Nanobody mutations against a FliG C-terminal domain protein

The target is a flagellar motor switch protein FliG C-terminal domain-containing protein from Planctomycetota.

Target sequence: MTLEGSTPSSGTKSDETIQSFLAATGRDKKEILKLLLVMELTRDQVALLAPAVRDRSPRVCARVTSLLARNDLRDRFEEQLEGLKPGKVMILRSQFEKLHRNDDQKDKDSD

Starting nanobody, numbered sequentially along the chain: EVQLVESGGGVVQPGGSLRLSCVASRITLSLTIIAWYRQTPGNQRDWLATIDEDGDTYYADSVKGRFTVSRDNAKNTVYLQMNSLRPEDTALYYCRDLYRNYWGQGTLVTVSS

Structure prediction before any mutation:
Amino acid sequence: MTLEGSTPSSGTKSDETIQSFLAATGRDKKEILKLLLVMELTRDQVALLAPAVRDRSPRVCARVTSLLARNDLRDRFEEQLEGLKPGKVMILRSQFEKLHRNDDQKDKDSD
Amino acid sequence: EVQLVESGGGVVQPGGSLRLSCVASRITLSLTIIAWYRQTPGNQRDWLATIDEDGDTYYADSVKGRFTVSRDNAKNTVYLQMNSLRPEDTALYYCRDLYRNYWGQGTLVTVSS
């Protein structure tokens, strides 16, 4: 897939890229996600990506988790953990908290 | 905590070249995704180029063929080589860690006769 545009910001273009991501598999899914990472997506648009937290590819999981974390979408992230193996849940939560804390000033909220 | 520092900006004539650097502390750049953006006053930041954990690169249409992003793991540095510079490339240039959403403070590039 060829990367498009000098400015990944259009709402219509963002929606098309999201739909392409949701329809893609394998390497194409990973490549489209690279575009999504640089785009200025709304919280609602990022929320549409949440099911990919459950993807088999560790790269897809990590990248979608970063999008959810930097958009403060904890509830949507937690919804995806239902039914996953406990080890995977622990890894994903660790990734979410690491990314969330590193990007914000809310460092004393746990425990 | 990630700190990113851009450098290498300056004044150059049209057709000239510059190489920008993005140096990180407290993270290893080969374990994250670094993207370059630029911004002119009153405008949104424009994405230019990305290098990922695997060393794969990709570019916005406006700069492909003229700009090249690369990484030197030994120096924990990402570079943006800018060739065939034009007056419209004048902007404040930023690097960004896409996982942590950290931005550098920027380095100014002015392309002027």

Every structure and every verdict on binding here comes from computation, not measurement.

1. Problem: What does Y58->D in CDR2 do to the starting nanobody? Solution: It is predicted to be helpful, and this candidate becomes the working design. The tyrosine rests against target K34, whereas the aspartate forms a salt bridge with it. Binder D56 gives up its own bridge to K34, and binder L98 gains contact with target V38. The new pairing and packing plausibly outweigh the nearby negative charge of target E31.

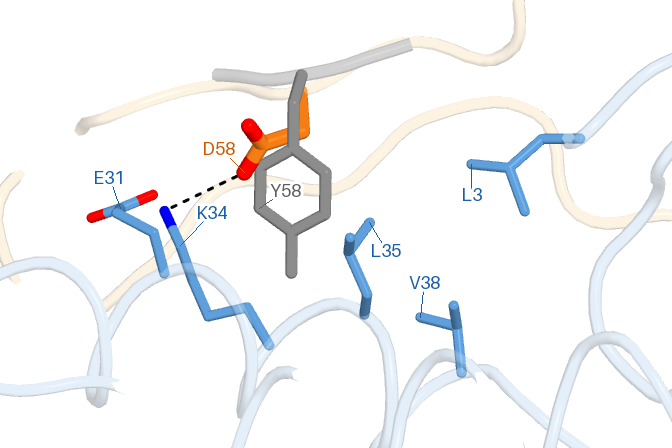
Y58->D near target E31 and K34, with the old side chain gray, the new one orange and target residues blue. Here and below, any dashes link polar atoms that lie close in one sampled model; a bond that most other predictions lack is treated as absent in the text.

2. Problem: How does D52->Y/E53->L/R96->E fare? Solution: It brings a large predicted loss, with no reliable placement of the binder. In the working design, CDR2's D52 pairs with target K34 and R63, and its E53 with target R59 and R63. Removing these acids may be responsible, but the charge reversal in CDR3 could also contribute.

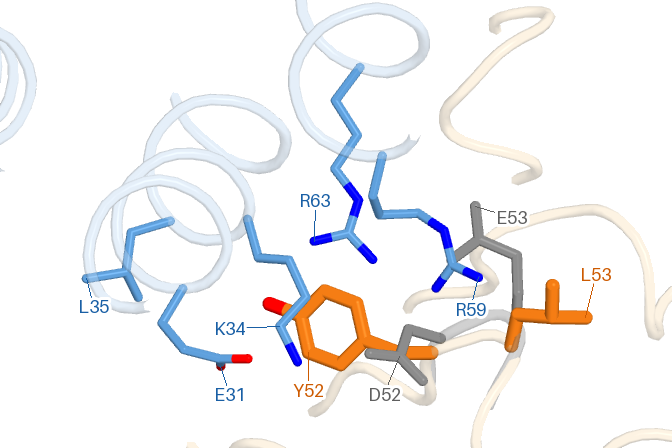
D52->Y/E53->L overlaid on the earlier pose, beside target K34, R59 and R63.

3. Problem: What follows from R96->Y in CDR3? Solution: The modelled interaction gets much weaker. The arginine sits near the like charge of target R70, and tyrosine replaces that apparent conflict with a hydrogen bond. However, backbone hydrogen bonds linking binder Y37 to target V38 and binder Y99 to target S66 disappear, which may cost more than the new bond supplies.

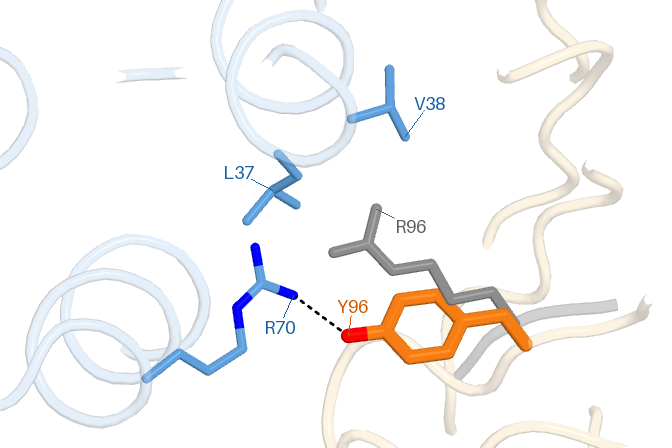
R96->Y with target L37, V38 and R70.

4. Problem: And R96->A? Solution: This is computed to be unfavorable, though less severely. Alanine makes no lasting target contact, while binder L98 loses its packing against target V38 and binder R100 against target N102. Both replacements disturb other contacts, suggesting that the arginine helps organize its surroundings.

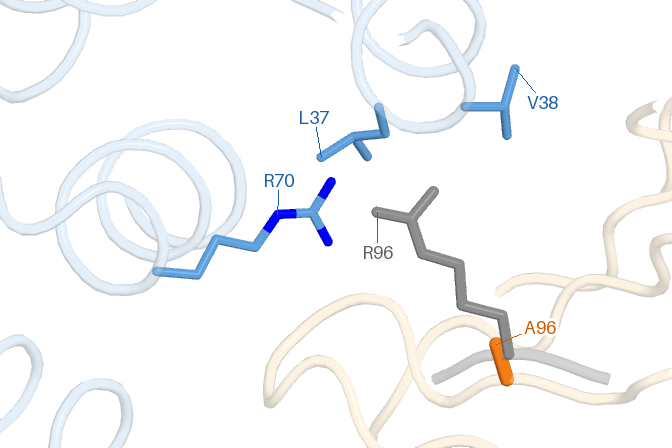
R96->A beside target L37, V38 and R70.

5. Problem: What is the effect of D56->T in CDR2? Solution: It is predicted to be harmless but offers no clear gain, so the working design keeps D56. Threonine removes a negative charge near target E31 and only grazes target K34, while binder R100 loses its packing with target N102. These small effects may cancel.

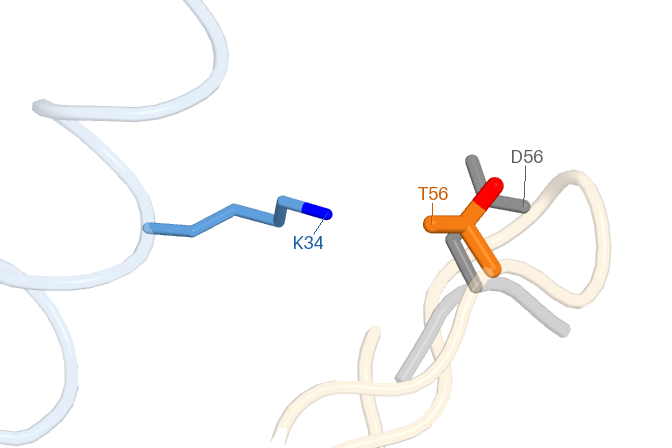
D56->T next to target K34.

6. Problem: How does the interface respond to L98->F in CDR3? Solution: The modelled interface deteriorates sharply, and no dependable pose emerges. The leucine nestles against target L37 and V38 while making backbone hydrogen bonds with target S66 and R70. Phenylalanine is also hydrophobic, but its rigid ring is probably too bulky here.

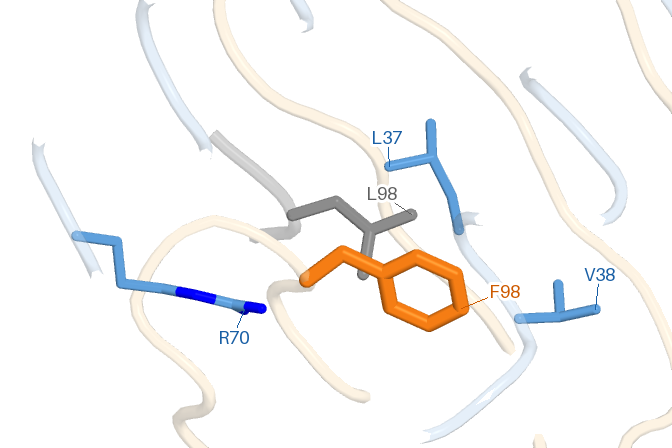
L98->F among target L37, V38 and R70.

7. Problem: What comes of D58->G/L98->I/Y99->G? Solution: The combination is predicted to be very harmful, and the binder shifts. Isoleucine still lies against target L37 and V38, but binder G58 loses the salt bridge to target K34, and binder G99 loses the packing against target R63. The glycines are the likelier culprits, although no mutation is isolated.

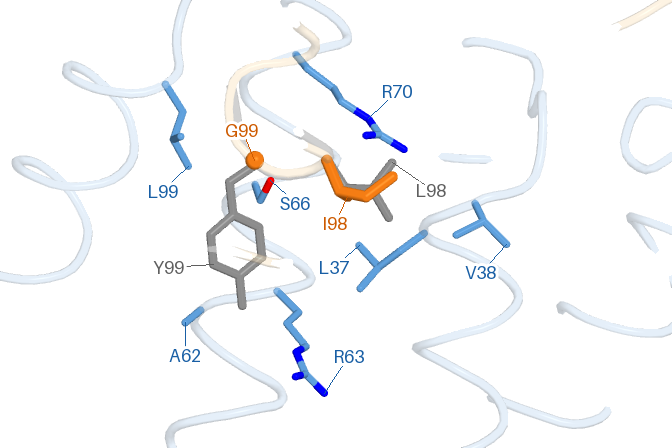
L98->I/Y99->G with target L37, V38, R63, S66 and R70.

8. Problem: What does E53->P in CDR2 do? Solution: The modelled interface improves, and P53 joins D58 in the working design. The glutamate bridges to target R59 and R63, whereas proline has no persistent target contact, so local contacts do not explain the gain. The binder adopts a different pose, in which its D52 pairs with both arginines and its D56 with R59. Proline's restricted backbone may favor that arrangement.

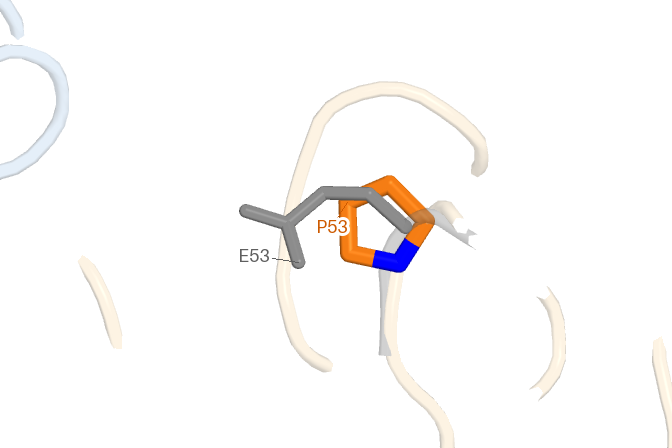
E53->P, with the earlier binder laid onto the candidate's pose and no target residue near enough to draw.

9. Problem: How does L31->P/I33->Y/D56->G compare with the working design? Solution: It is computed to be highly unfavorable and yields no trustworthy pose. Beforehand, CDR1's L31 lies against target K98 and N102, its I33 meets target R63, and CDR2's D56 pairs with target R59. Backbone shape, bulk and charge all change together, so the cause is unresolved.

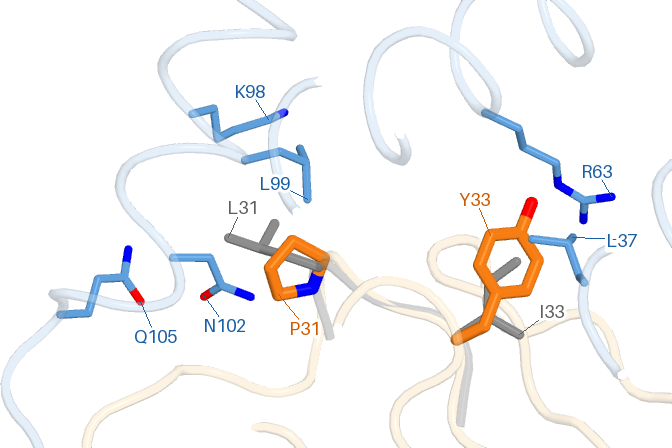
L31->P/I33->Y overlaid on the earlier pose, near target L37, R63, K98 and N102.

10. Problem: What does L98->F do now that the binder carries P53? Solution: Again there is a large predicted loss, without a reliable pose. The leucine still leans on target L37. The same result in both backgrounds suggests that this patch needs a particular shape as well as hydrophobicity.

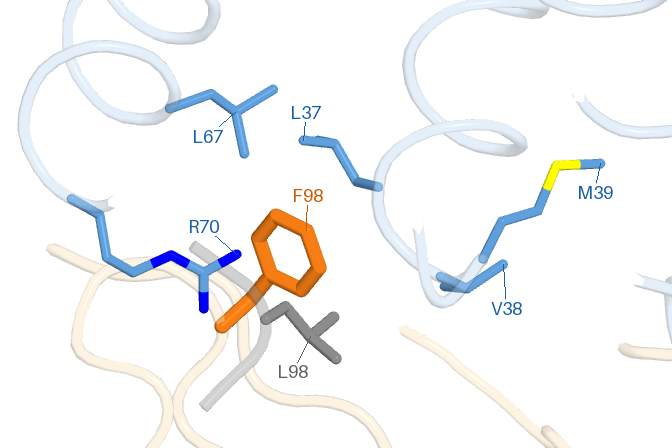
L98->F near target L37, V38, M39, L67 and R70.

11. Problem: What happens with Y99->R in CDR3? Solution: The modelled interaction becomes far weaker. The tyrosine sits among target L37, R63, S66, L67, R70 and L99, whereas arginine merely brushes S66, R70 and L99. The binder shifts, and CDR1 loses contacts with target K98 and N102. A flexible, charged chain seems a poor substitute for the ring in this partly hydrophobic site.

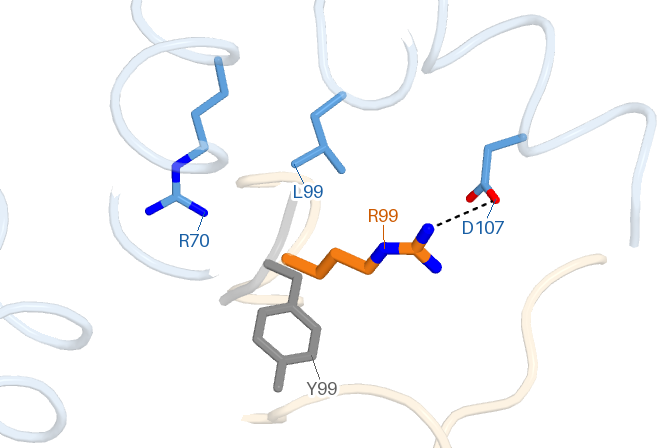
Y99->R near target R70, L99 and D107, with the earlier binder laid onto the candidate's pose.

12. Problem: What about Y99->S? Solution: It is predicted to be very harmful, leaving the binder's placement uncertain. Serine keeps a hydroxyl but is too short to span the space between target L37, R63 and L99. Since it adds no charge, the missing ring is the simplest explanation shared with the arginine candidate.

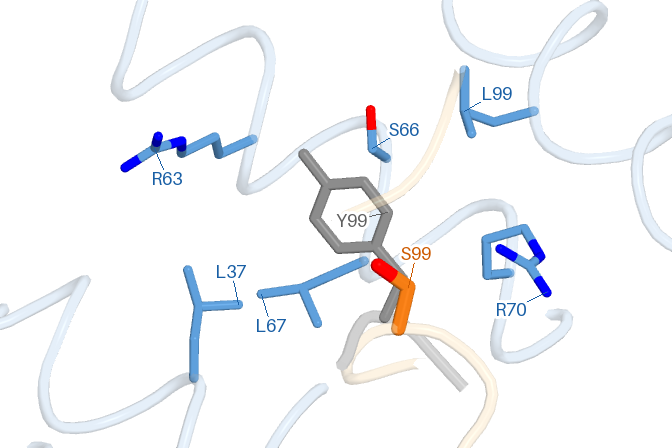
Y99->S overlaid on the earlier pose, among target L37, R63, S66, L67, R70 and L99.

13. Problem: How does D52->Q/D56->Y/Y59->R in CDR2 turn out? Solution: The modelled interface deteriorates greatly, and no convincing pose is found. Binder Y59 has no regular target contact, but the aspartates supply salt bridges to the target's R59 and R63 patch. Removing acids while adding an arginine probably mismatches this basic surface, though the individual effects cannot be separated.

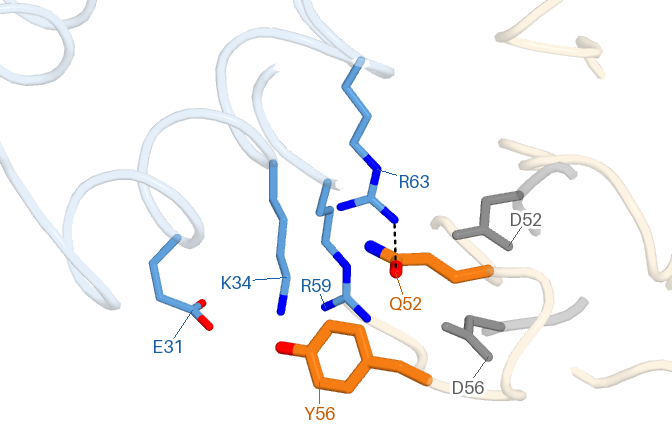
D52->Q/D56->Y with target E31, K34, R59 and R63.

14. Problem: What results from L31->E in CDR1? Solution: A large predicted loss results. Glutamate trades leucine's packing against target K98 and N102 for a salt bridge with K98. The pose moves, breaking the bonds from binder T28 to target N102 and from binder T32 and D97 to target R70. The new charge pair apparently cannot compensate.

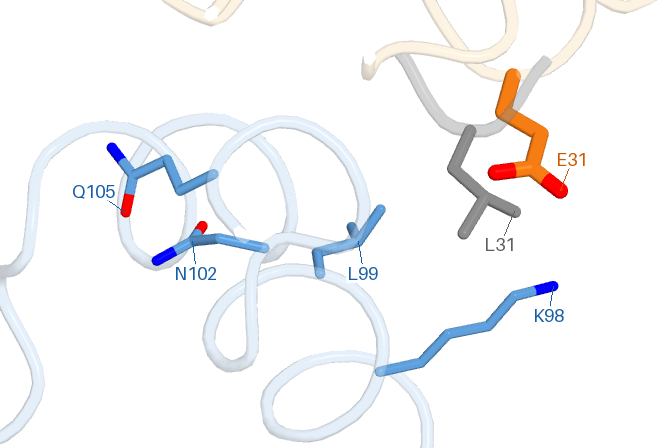
L31->E beside target K98, L99, N102 and Q105.

15. Problem: How does D97->Y in CDR3 fare? Solution: It is computed to be strongly unfavorable, and the binder cannot be placed reliably. The aspartate forms a salt bridge with target R70. A bulky, neutral tyrosine cannot supply that pairing and may also crowd the loop.

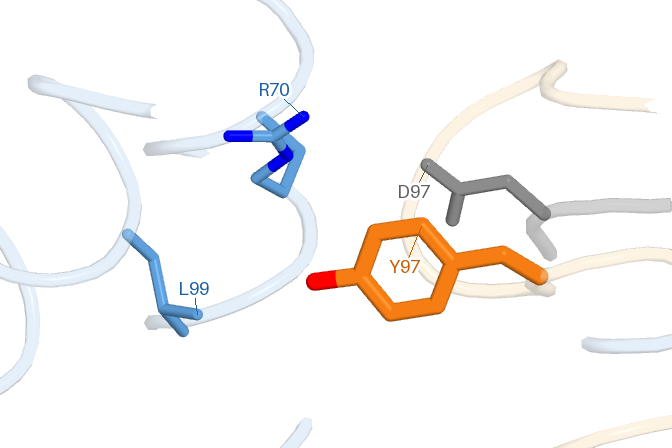
D97->Y next to target R70 and L99.

16. Problem: What is the outcome of R26->E/I33->V/Y99->K? Solution: The modelled interaction weakens greatly, with no credible pose. In the working design, binder R26 only skims target N102 to D104, binder I33 rests on target R63, and binder Y99 fills its broad site. Losing the ring is a likely cause given the single mutations there, but the CDR1 changes may add to it.

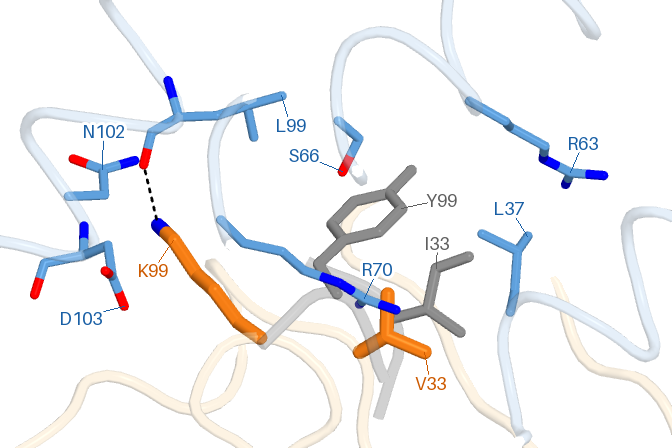
I33->V/Y99->K with target L37, R63, S66, R70 and L99.

17. Problem: What does L31->V do? Solution: It is predicted to be highly harmful. The shorter valine fails to maintain leucine's contact with target K98 and N102. The binder shifts, and its T28, T32 and W103 lose hydrogen bonds to target N102, R70 and E40, respectively. Together with the glutamate candidate, this suggests that leucine's reach and nonpolar shape hold CDR1 in place.

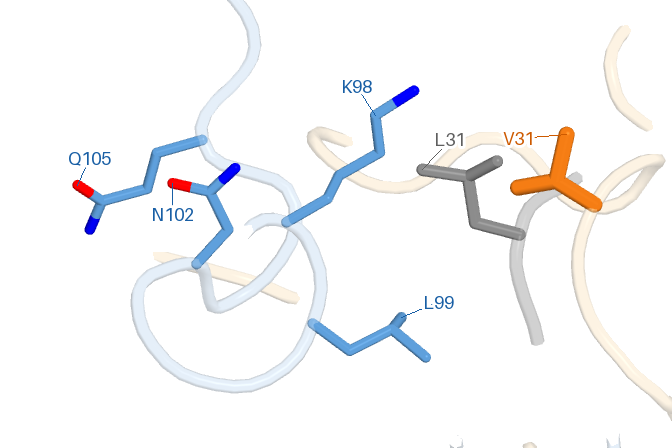
L31->V beside target K98, L99, N102 and Q105.

18. Problem: What comes of T28->Q/T32->E/R100->K? Solution: It gives a predicted gain and becomes the working design. In CDR1, Q28 keeps the backbone hydrogen bond to target N102, while E32 replaces threonine's hydrogen bond to target R70 with a salt bridge and packing, and also bonds to N102. In CDR3, K100 retains packing with R70 and a salt bridge to target D103, but loses arginine's bond to the R70 backbone. Elsewhere, binder I33 reaches target L37 and binder D54 pairs with target R63. The glutamate is a plausible contributor, but no candidate tests it alone.

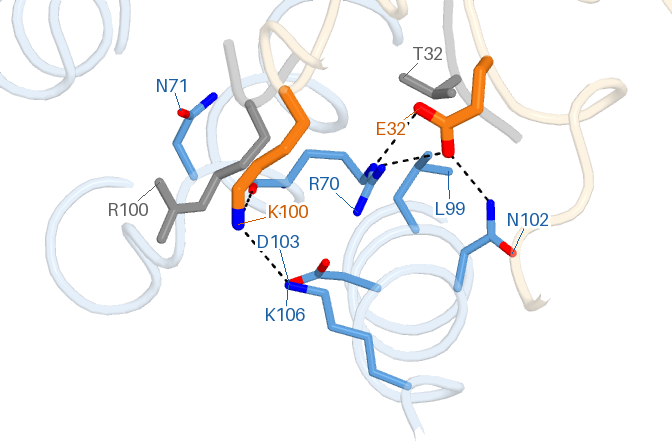
T32->E/R100->K near target R70, N71, N102 and D103.

The best design overall carries T28->Q/T32->E/E53->P/Y58->D/R100->K. It shows a large predicted gain over the start, and its interface is modelled with confidence.

Final sequence: EVQLVESGGGVVQPGGSLRLSCVASRIQLSLEIIAWYRQTPGNQRDWLATIDPDGDTDYADSVKGRFTVSRDNAKNTVYLQMNSLRPEDTALYYCRDLYKNYWGQGTLVTVSS

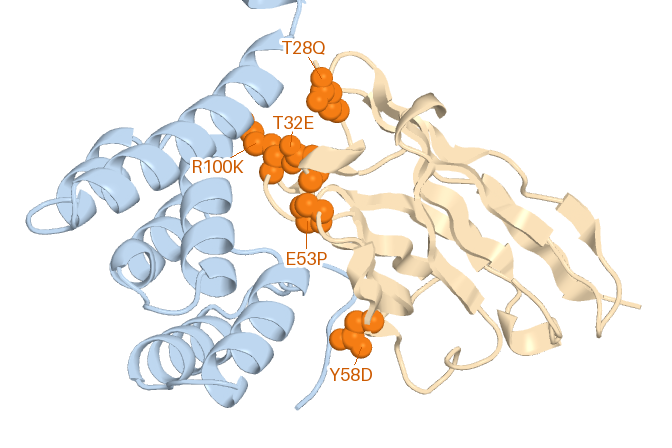
The whole final complex, with the target pale blue, the binder pale orange and side chains that differ from the start as orange spheres.

The predictions favor a binder that meets the target's arginines with acids: D52, D54 and D56 facing target R59 and R63, and E32 and D97 facing target R70. Binder K100 supplies the opposite charge for target D103. They also favor proline at binder position 53, perhaps for loop shape. Binder D58 is a predicted help in the early pose, though it has no steady contact in the final one.

Packing in the models rests on the binder's aromatic Y99 between target helices, its L98 against target L37, and its L31 against target K98 and N102, supported by its I33 on target L37 and R63. Binder R96 and framework residues Y37, W47 and W103 hold the target stretch from V38 to E40. The predictions argue against enlarging binder L98 to a ring, shortening or charging its L31, replacing its Y99 or R96, or stripping acids from positions 52 and 97. A new hydrogen bond or salt bridge is not enough for a predicted gain when it comes at the expense of these anchors.